The starting design, a 90-residue minibinder, laid its third strand alongside a strand of its target, an AsnC family transcriptional regulator from Rhodobacterales.

Target: MNCVFVQIRCRPGTAYRVAGDIALREIHSELYSTSGEYDLLLKIYIPKEEDTGKFINDNLLDIDGIERTLTTLTFRAF

Starting design: GLEDVKVEEVVEMQLKTGEKLRIEITARAGKKYSAEEAKEEALDFIKENITLTEEELEKIRQALQKVVDLMKEKGVKKIPLFLIIFMEQN

Structure prediction before any mutation:
């Protein structure tokens, strides 16, 4: 499993419902409301060797209200 | 001193699959990882998590090699790499 962070921008007025819909999918370890350009911060674990872009597309982008995602992957090189 | 030597590179591209990809590469002088080990490990991570065309992968490989080459020019032989990868989708 690889850990990624997803920032989610929602249409105005939809963030609460989007958060609830994400919670029902049970794909996340943490979900937060945020301020700024994005409305939600999602921490998820993706199966190794699964394409990150496809996973986000298939599991998140069909939720009504999501306008944009920014996924951050981290590489452990320490 | 050599322990303060650092090289940074950024790769940005629009993937054929539609995502906008940004990879921030940082190399620092260290005590582990030969240049080839560090580069191979970074490439393996990227290929494991992101489906890329050969052209897209080659751009990333060239950026990693540039970082390694620049560090070698500065006299650094052990080169841990750090990556931060951003993927934007609409």
């Amino acid at each position: 499993m690889n850990c990624v962070f997803v920032q989610i921008r929602c249409r105005p007025g939809t963030a609460y419902r989007v958060a609830g819909d994400i919670a029902l999918r049970e794909i996340h370890s943490e979900l937060y409301s945020t301020s700024g350009e994005y409305d939600l911060l999602l921490k998820i674990y993706i199966p190794k060797e699964e394409d990150t872009g496809k996973f986000i597309n298939d599991n998140l982008l069909d939720i009504d209200g999501i306008e944009r995602t920014l996924t951050t992957l981290t590489f452990r090189a320490f | 001193g050599l322990e303060d030597v650092k090289v940074e590179e950024v790769v940005e591209m629009q993937l054929k699959t539609g995502e906008k990809l940004r990879i921030e590469i940082t190399a620092r002088a260290g005590k582990k990882y030969s240049a080839e080990e560090a580069k191979e490990e970074a490439l393996d991570f990227i290929k494991e998590n992101i489906t890329l065309t050969e052209e897209e992968l080659e751009k990333i490989r060239q950026a990693l090699q540039k970082v390694v080459d620049l560090m070698k020019e500065k006299g650094v032989k052990k080169i841990p790499l750090f990556l931060i990868i951003f993927m934007e989708q609409n």

Backbone hydrogen bonds joined the strands at target T69, T71 and L73, while the binder's first helix covered target F75. All structures were modelled, and every binding outcome is a prediction from them, not a measurement. Residues below are the binder's unless marked as the target's.

## Variant 1

The edits were I to W at position 85, which paired with target L73, and N to W at position 90, which hydrogen-bonded to target R68. Predicted binding fell sharply. The binder could not be placed reliably, perhaps because tryptophan crowded the paired strands.

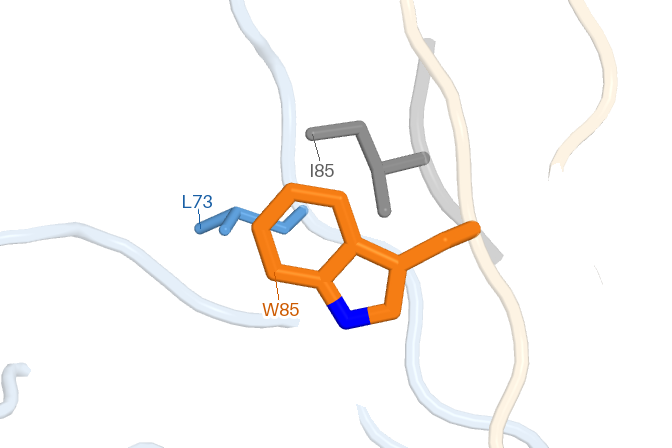
I (gray) to W (orange) at position 85, beside target L73 (blue). In every panel, a dashed line is a polar contact in that particular model; the text goes by what most predictions agree on, which may be fewer bonds.

## Variant 2

P to S at position 80, which lacked lasting contacts, accompanied M to L at position 87, which touched target T52 and paired with target T71. Predicted binding improved, making this the parent. Contacts were unchanged; leucine may have fitted better, or losing proline may have relaxed the strand.

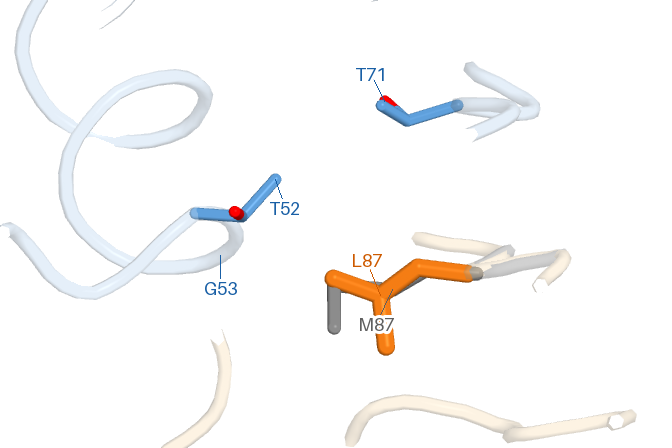
M to L at position 87, with target T52, G53 and T71.

## Variant 3

I to N at position 50 altered a loop residue grazing target D51, and E to S at position 88 removed a salt bridge to target R68. Predicted binding was greatly reduced. No dependable arrangement emerged, possibly reflecting the lost charge pair or a destabilized loop.

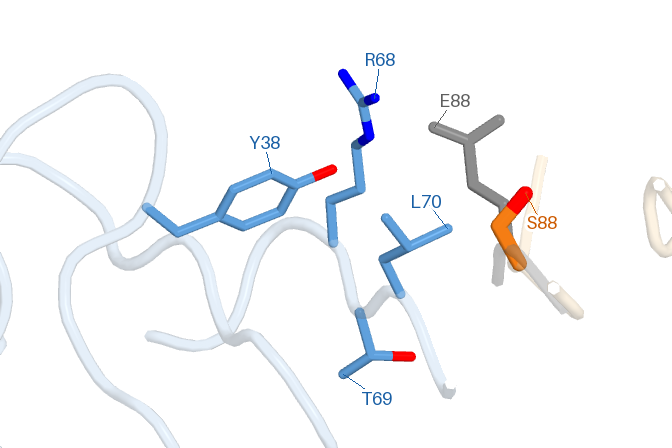
E to S at position 88, overlaid on the parent's pose, with target Y38, R68, T69 and L70.

## Variant 4

F to E at position 82, which lay against target R76 through F78, came with Q to Y at position 89, which touched target G53, I56 and L61. Predicted binding was essentially unchanged, and the parent stayed. Of those target neighbours, R76 and L61 remained. New contacts from Y33 and L81 to target A77 may have offset the losses.

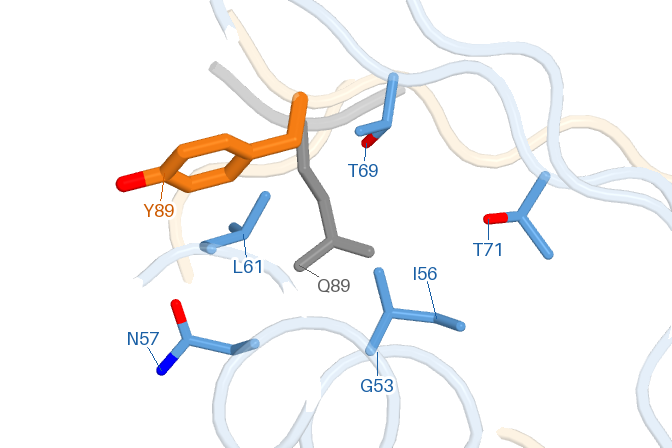
Q to Y at position 89, with target G53, I56, L61 and T69.

## Variant 5

This variant combined L to D at position 81, which brushed target F75 and R76, with I to M at position 85, opposite target L73. Predicted binding dropped steeply, and the binder's placement became uncertain. Aspartate suits strands poorly and may have disrupted pairing, although methionine could share responsibility.

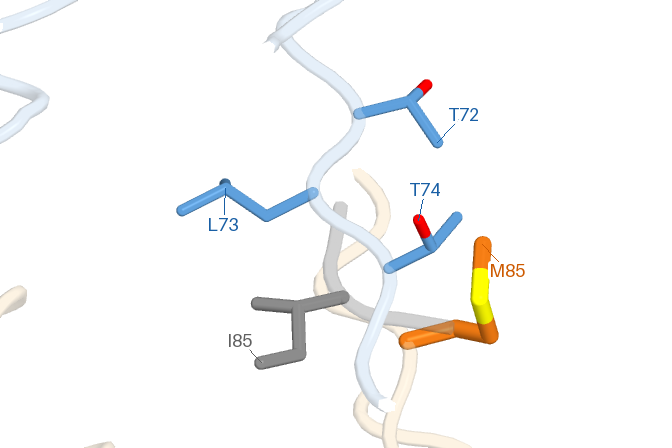
I to M at position 85, overlaid on the parent's pose, with target T72, L73 and T74.

## Variant 6

The edits were E to K at position 48, beside target E49; L to M at position 81, skimming target F75 and R76; and L to I at position 83, paired with target F75. With improved predicted binding, this became the parent. M81 formed a backbone hydrogen bond with target A77, and K32 and Y33 reached target F78. Lysine probably relieved charge repulsion, while isoleucine may have steadied the strand.

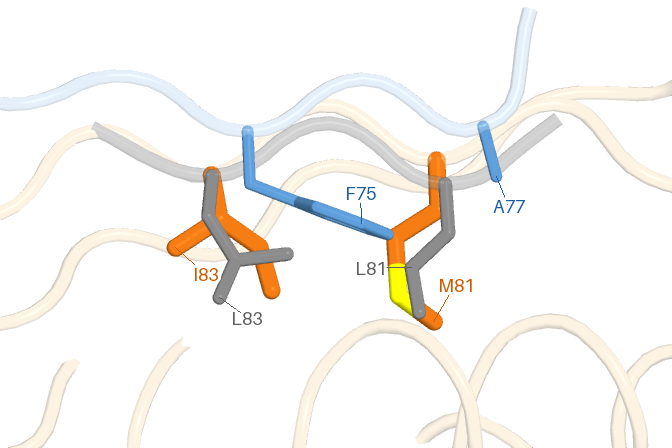
L to I at position 83 and L to M at position 81, with target F75 and A77.

## Variant 7

T to K at position 51, which hydrogen-bonded to target D51, joined S to L at position 80, now resting on target F78. A large reduction in predicted binding followed. K51 kept the backbone bond but lost the side-chain one, and L80 only grazed target R76. Either loss could have mattered.

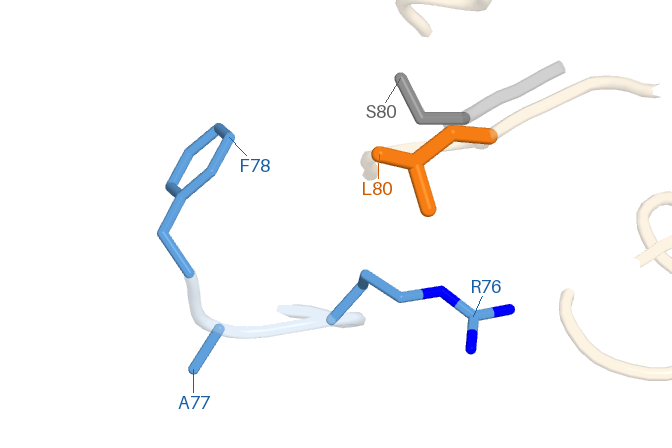
S to L at position 80, with target R76, A77 and F78.

## Variant 8

Three strand residues changed: M to L at position 81, paired with target A77; F to E at position 82, against target R76; and F to Q at position 86, over target L70 and T72. Predicted binding improved, and all three edits passed into the parent. Those contacts persisted, while E82 added a salt bridge to target R76 and Q86 a hydrogen bond to target T72. Polar partners plausibly suited these side chains better than aromatic rings did.

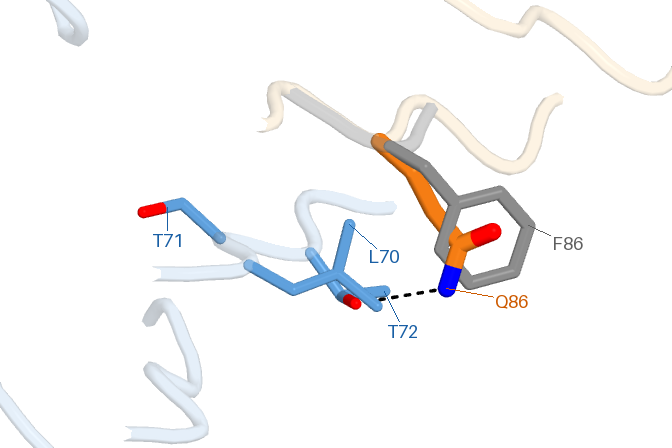
F to Q at position 86, with target L70, T71 and T72.

## Variant 9

T to I at position 51, E to P at position 82 and I to T at position 85 altered the partners of target D51, R76 and L73, respectively. Predicted binding was reduced. T85 kept its contacts, but I51 lost the side-chain hydrogen bond and P82 the salt bridge. Proline may also have distorted the strand.

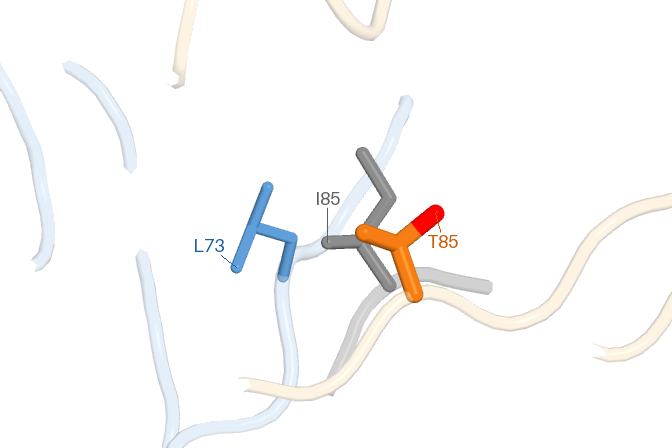
I to T at position 85, with target L73.

## Variant 10

I to L at position 83 and I to L at position 85 changed the residues facing target F75 and L73. Predicted binding held about level, so the parent remained. Both leucines preserved pairing and packing, suggesting tolerance for similar hydrophobic shapes, although E82 lost its salt bridge.

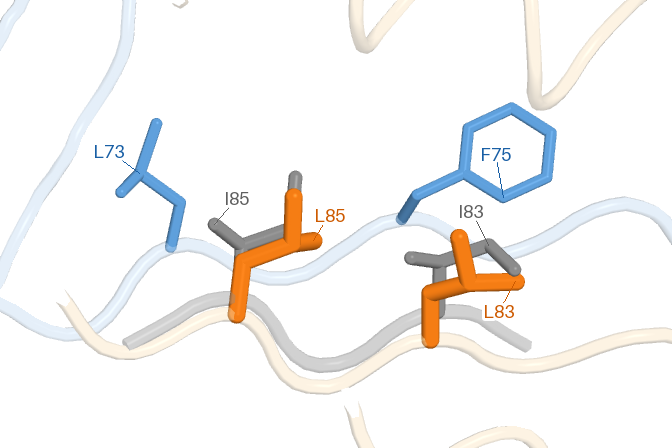
I to L at positions 83 and 85, with target L73 and F75.

## Variant 11

L to M at position 81 and I to K at position 83 changed residues paired with target A77 and F75, alongside I to V at position 84, which skimmed target T72 through T74. Predicted binding declined. Both backbone bonds disappeared, and V84 made no lasting contact. Since an earlier parent carried M81, lysine or valine seemed the likelier cause.

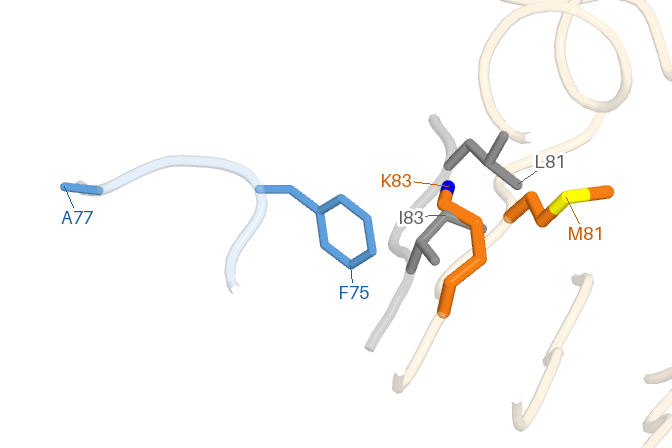
I to K at position 83 and L to M at position 81, with target F75 and A77.

## Variant 12

S to L at position 80, against target F78, was combined with L to F at position 87, against target T52. The result was reduced predicted binding. Both contacts survived, and F87 also pressed on target G53 and T71, while Q89 lost its packing against that glycine. The ring may have crowded the site, though L80 could also have contributed.

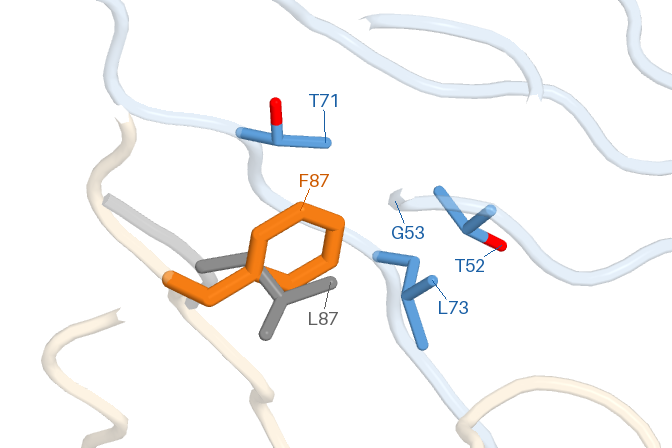
L to F at position 87, with target T52, G53, T71 and L73.

## Variant 13

I to S at position 83, I to T at position 85 and N to W at position 90 replaced residues touching target F75, L73 and R68, respectively. Predicted binding weakened. T85 and W90 kept their contacts, whereas S83 held only its backbone bond, probably leaving target F75 less well covered.

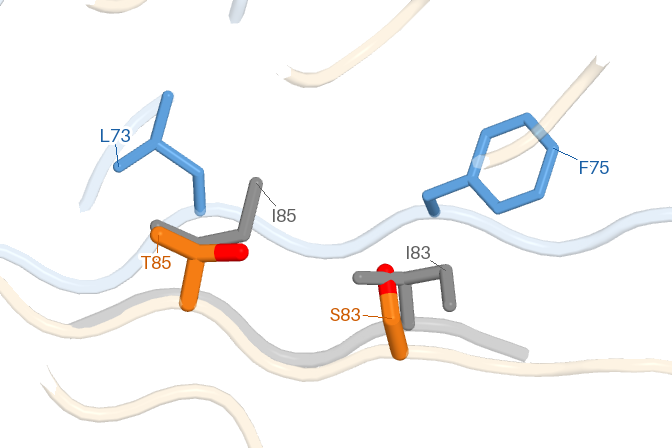
I to T at position 85 and I to S at position 83, with target L73 and F75.

## Variant 14

F to T at position 45, a helix residue covering target T74 and F75, came with L to M at position 87, beside target T52. Predicted binding was reduced. T45 touched only target F75, which E41 and A42 no longer reached, and M87 shifted to target G53. Looser helix packing was a plausible cause.

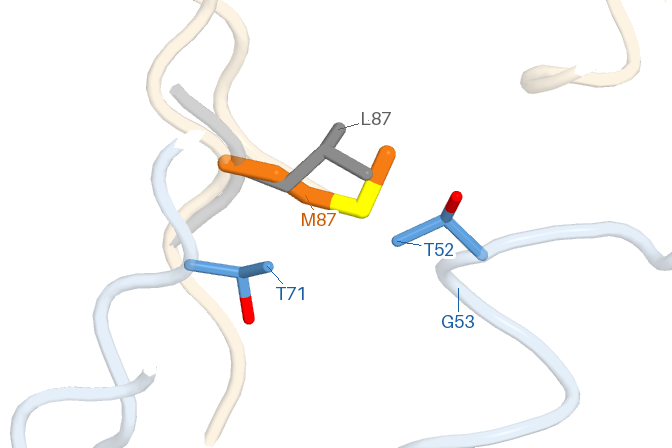
L to M at position 87, with target T52, G53 and T71.

## Variant 15

The edits were F to D at position 45, over target T74 and F75, and E to N at position 82, salt-bridged to target R76. Predicted binding fell far below the parent's. D45 and E41 now bridged to that arginine, while N82 lost contact. The new charge pairs apparently could not compensate for the missing ring and strand contact.

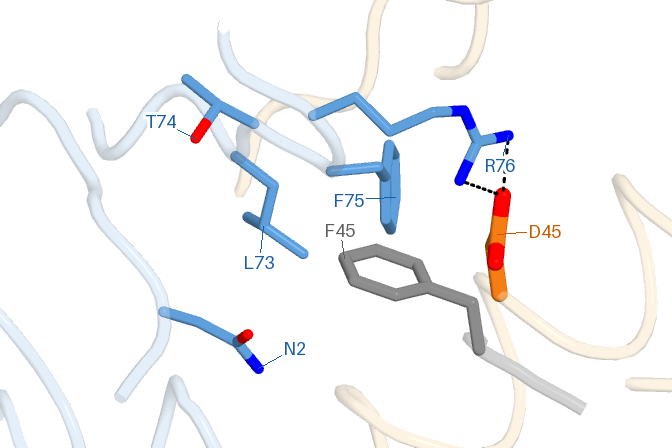
F to D at position 45, with target N2 and L73 through R76.

## Variant 16

I to Y at position 50 and T to R at position 51 changed the loop beside target D51, while E to D at position 88 shortened the partner of target R68. Predicted binding was greatly reduced. The binder sat differently: D88 kept the salt bridge, but Y50 met target I56 and T71, and R51 reached target N57 and D62. The larger loop residues may have forced this shift.

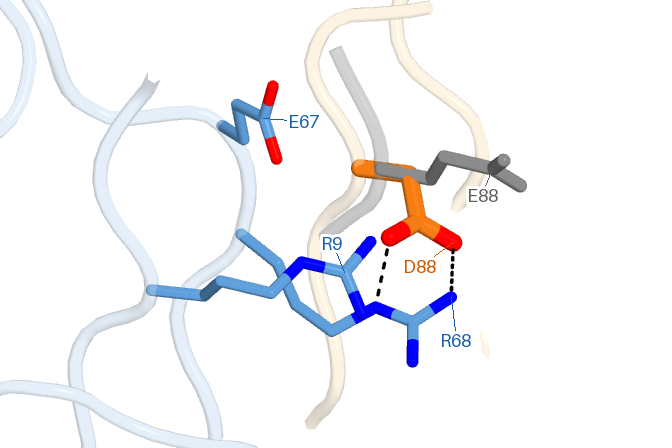
E to D at position 88, with the parent overlaid on the new pose and target R9, E67 and R68.

## What the target wants

Variant 8 was the best overall, with predicted binding far above the start's. It carried the new residues K48, S80, E82, I83, Q86 and L87.

Final design: GLEDVKVEEVVEMQLKTGEKLRIEITARAGKKYSAEEAKEEALDFIKKNITLTEEELEKIRQALQKVVDLMKEKGVKKISLEIIIQLEQN

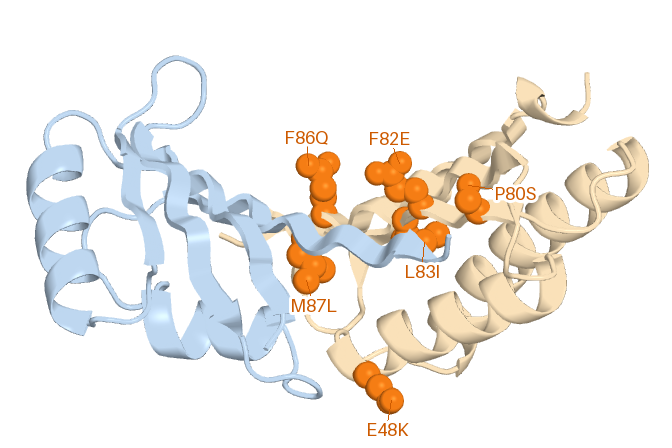
The final complex, with the target pale blue, the binder pale orange and side chains differing from the start as orange spheres.

The predictions favored a strand paired with the target's backbone through positions 81, 83, 85, 87 and 89, with isoleucine or leucine at 83 and 85 and leucine at 87. Between these, they favored polar partners: glutamates at 82 and 88 for target R76 and R68, and glutamine at 86 for target T72. Elsewhere, the preferred design had an aromatic ring at 45 over target F75, lysine at 48 near target E49, hydrogen-bonding N49 and T51, and a small serine at 80.

Because edits always came in groups, individual preferences remain inferences. Taken together, the predictions argued against proline or aspartate near the strand's start, polar residues at 83, aromatic bulk at 85 or 87, small polar residues at 45, and large side chains at 50 and 51.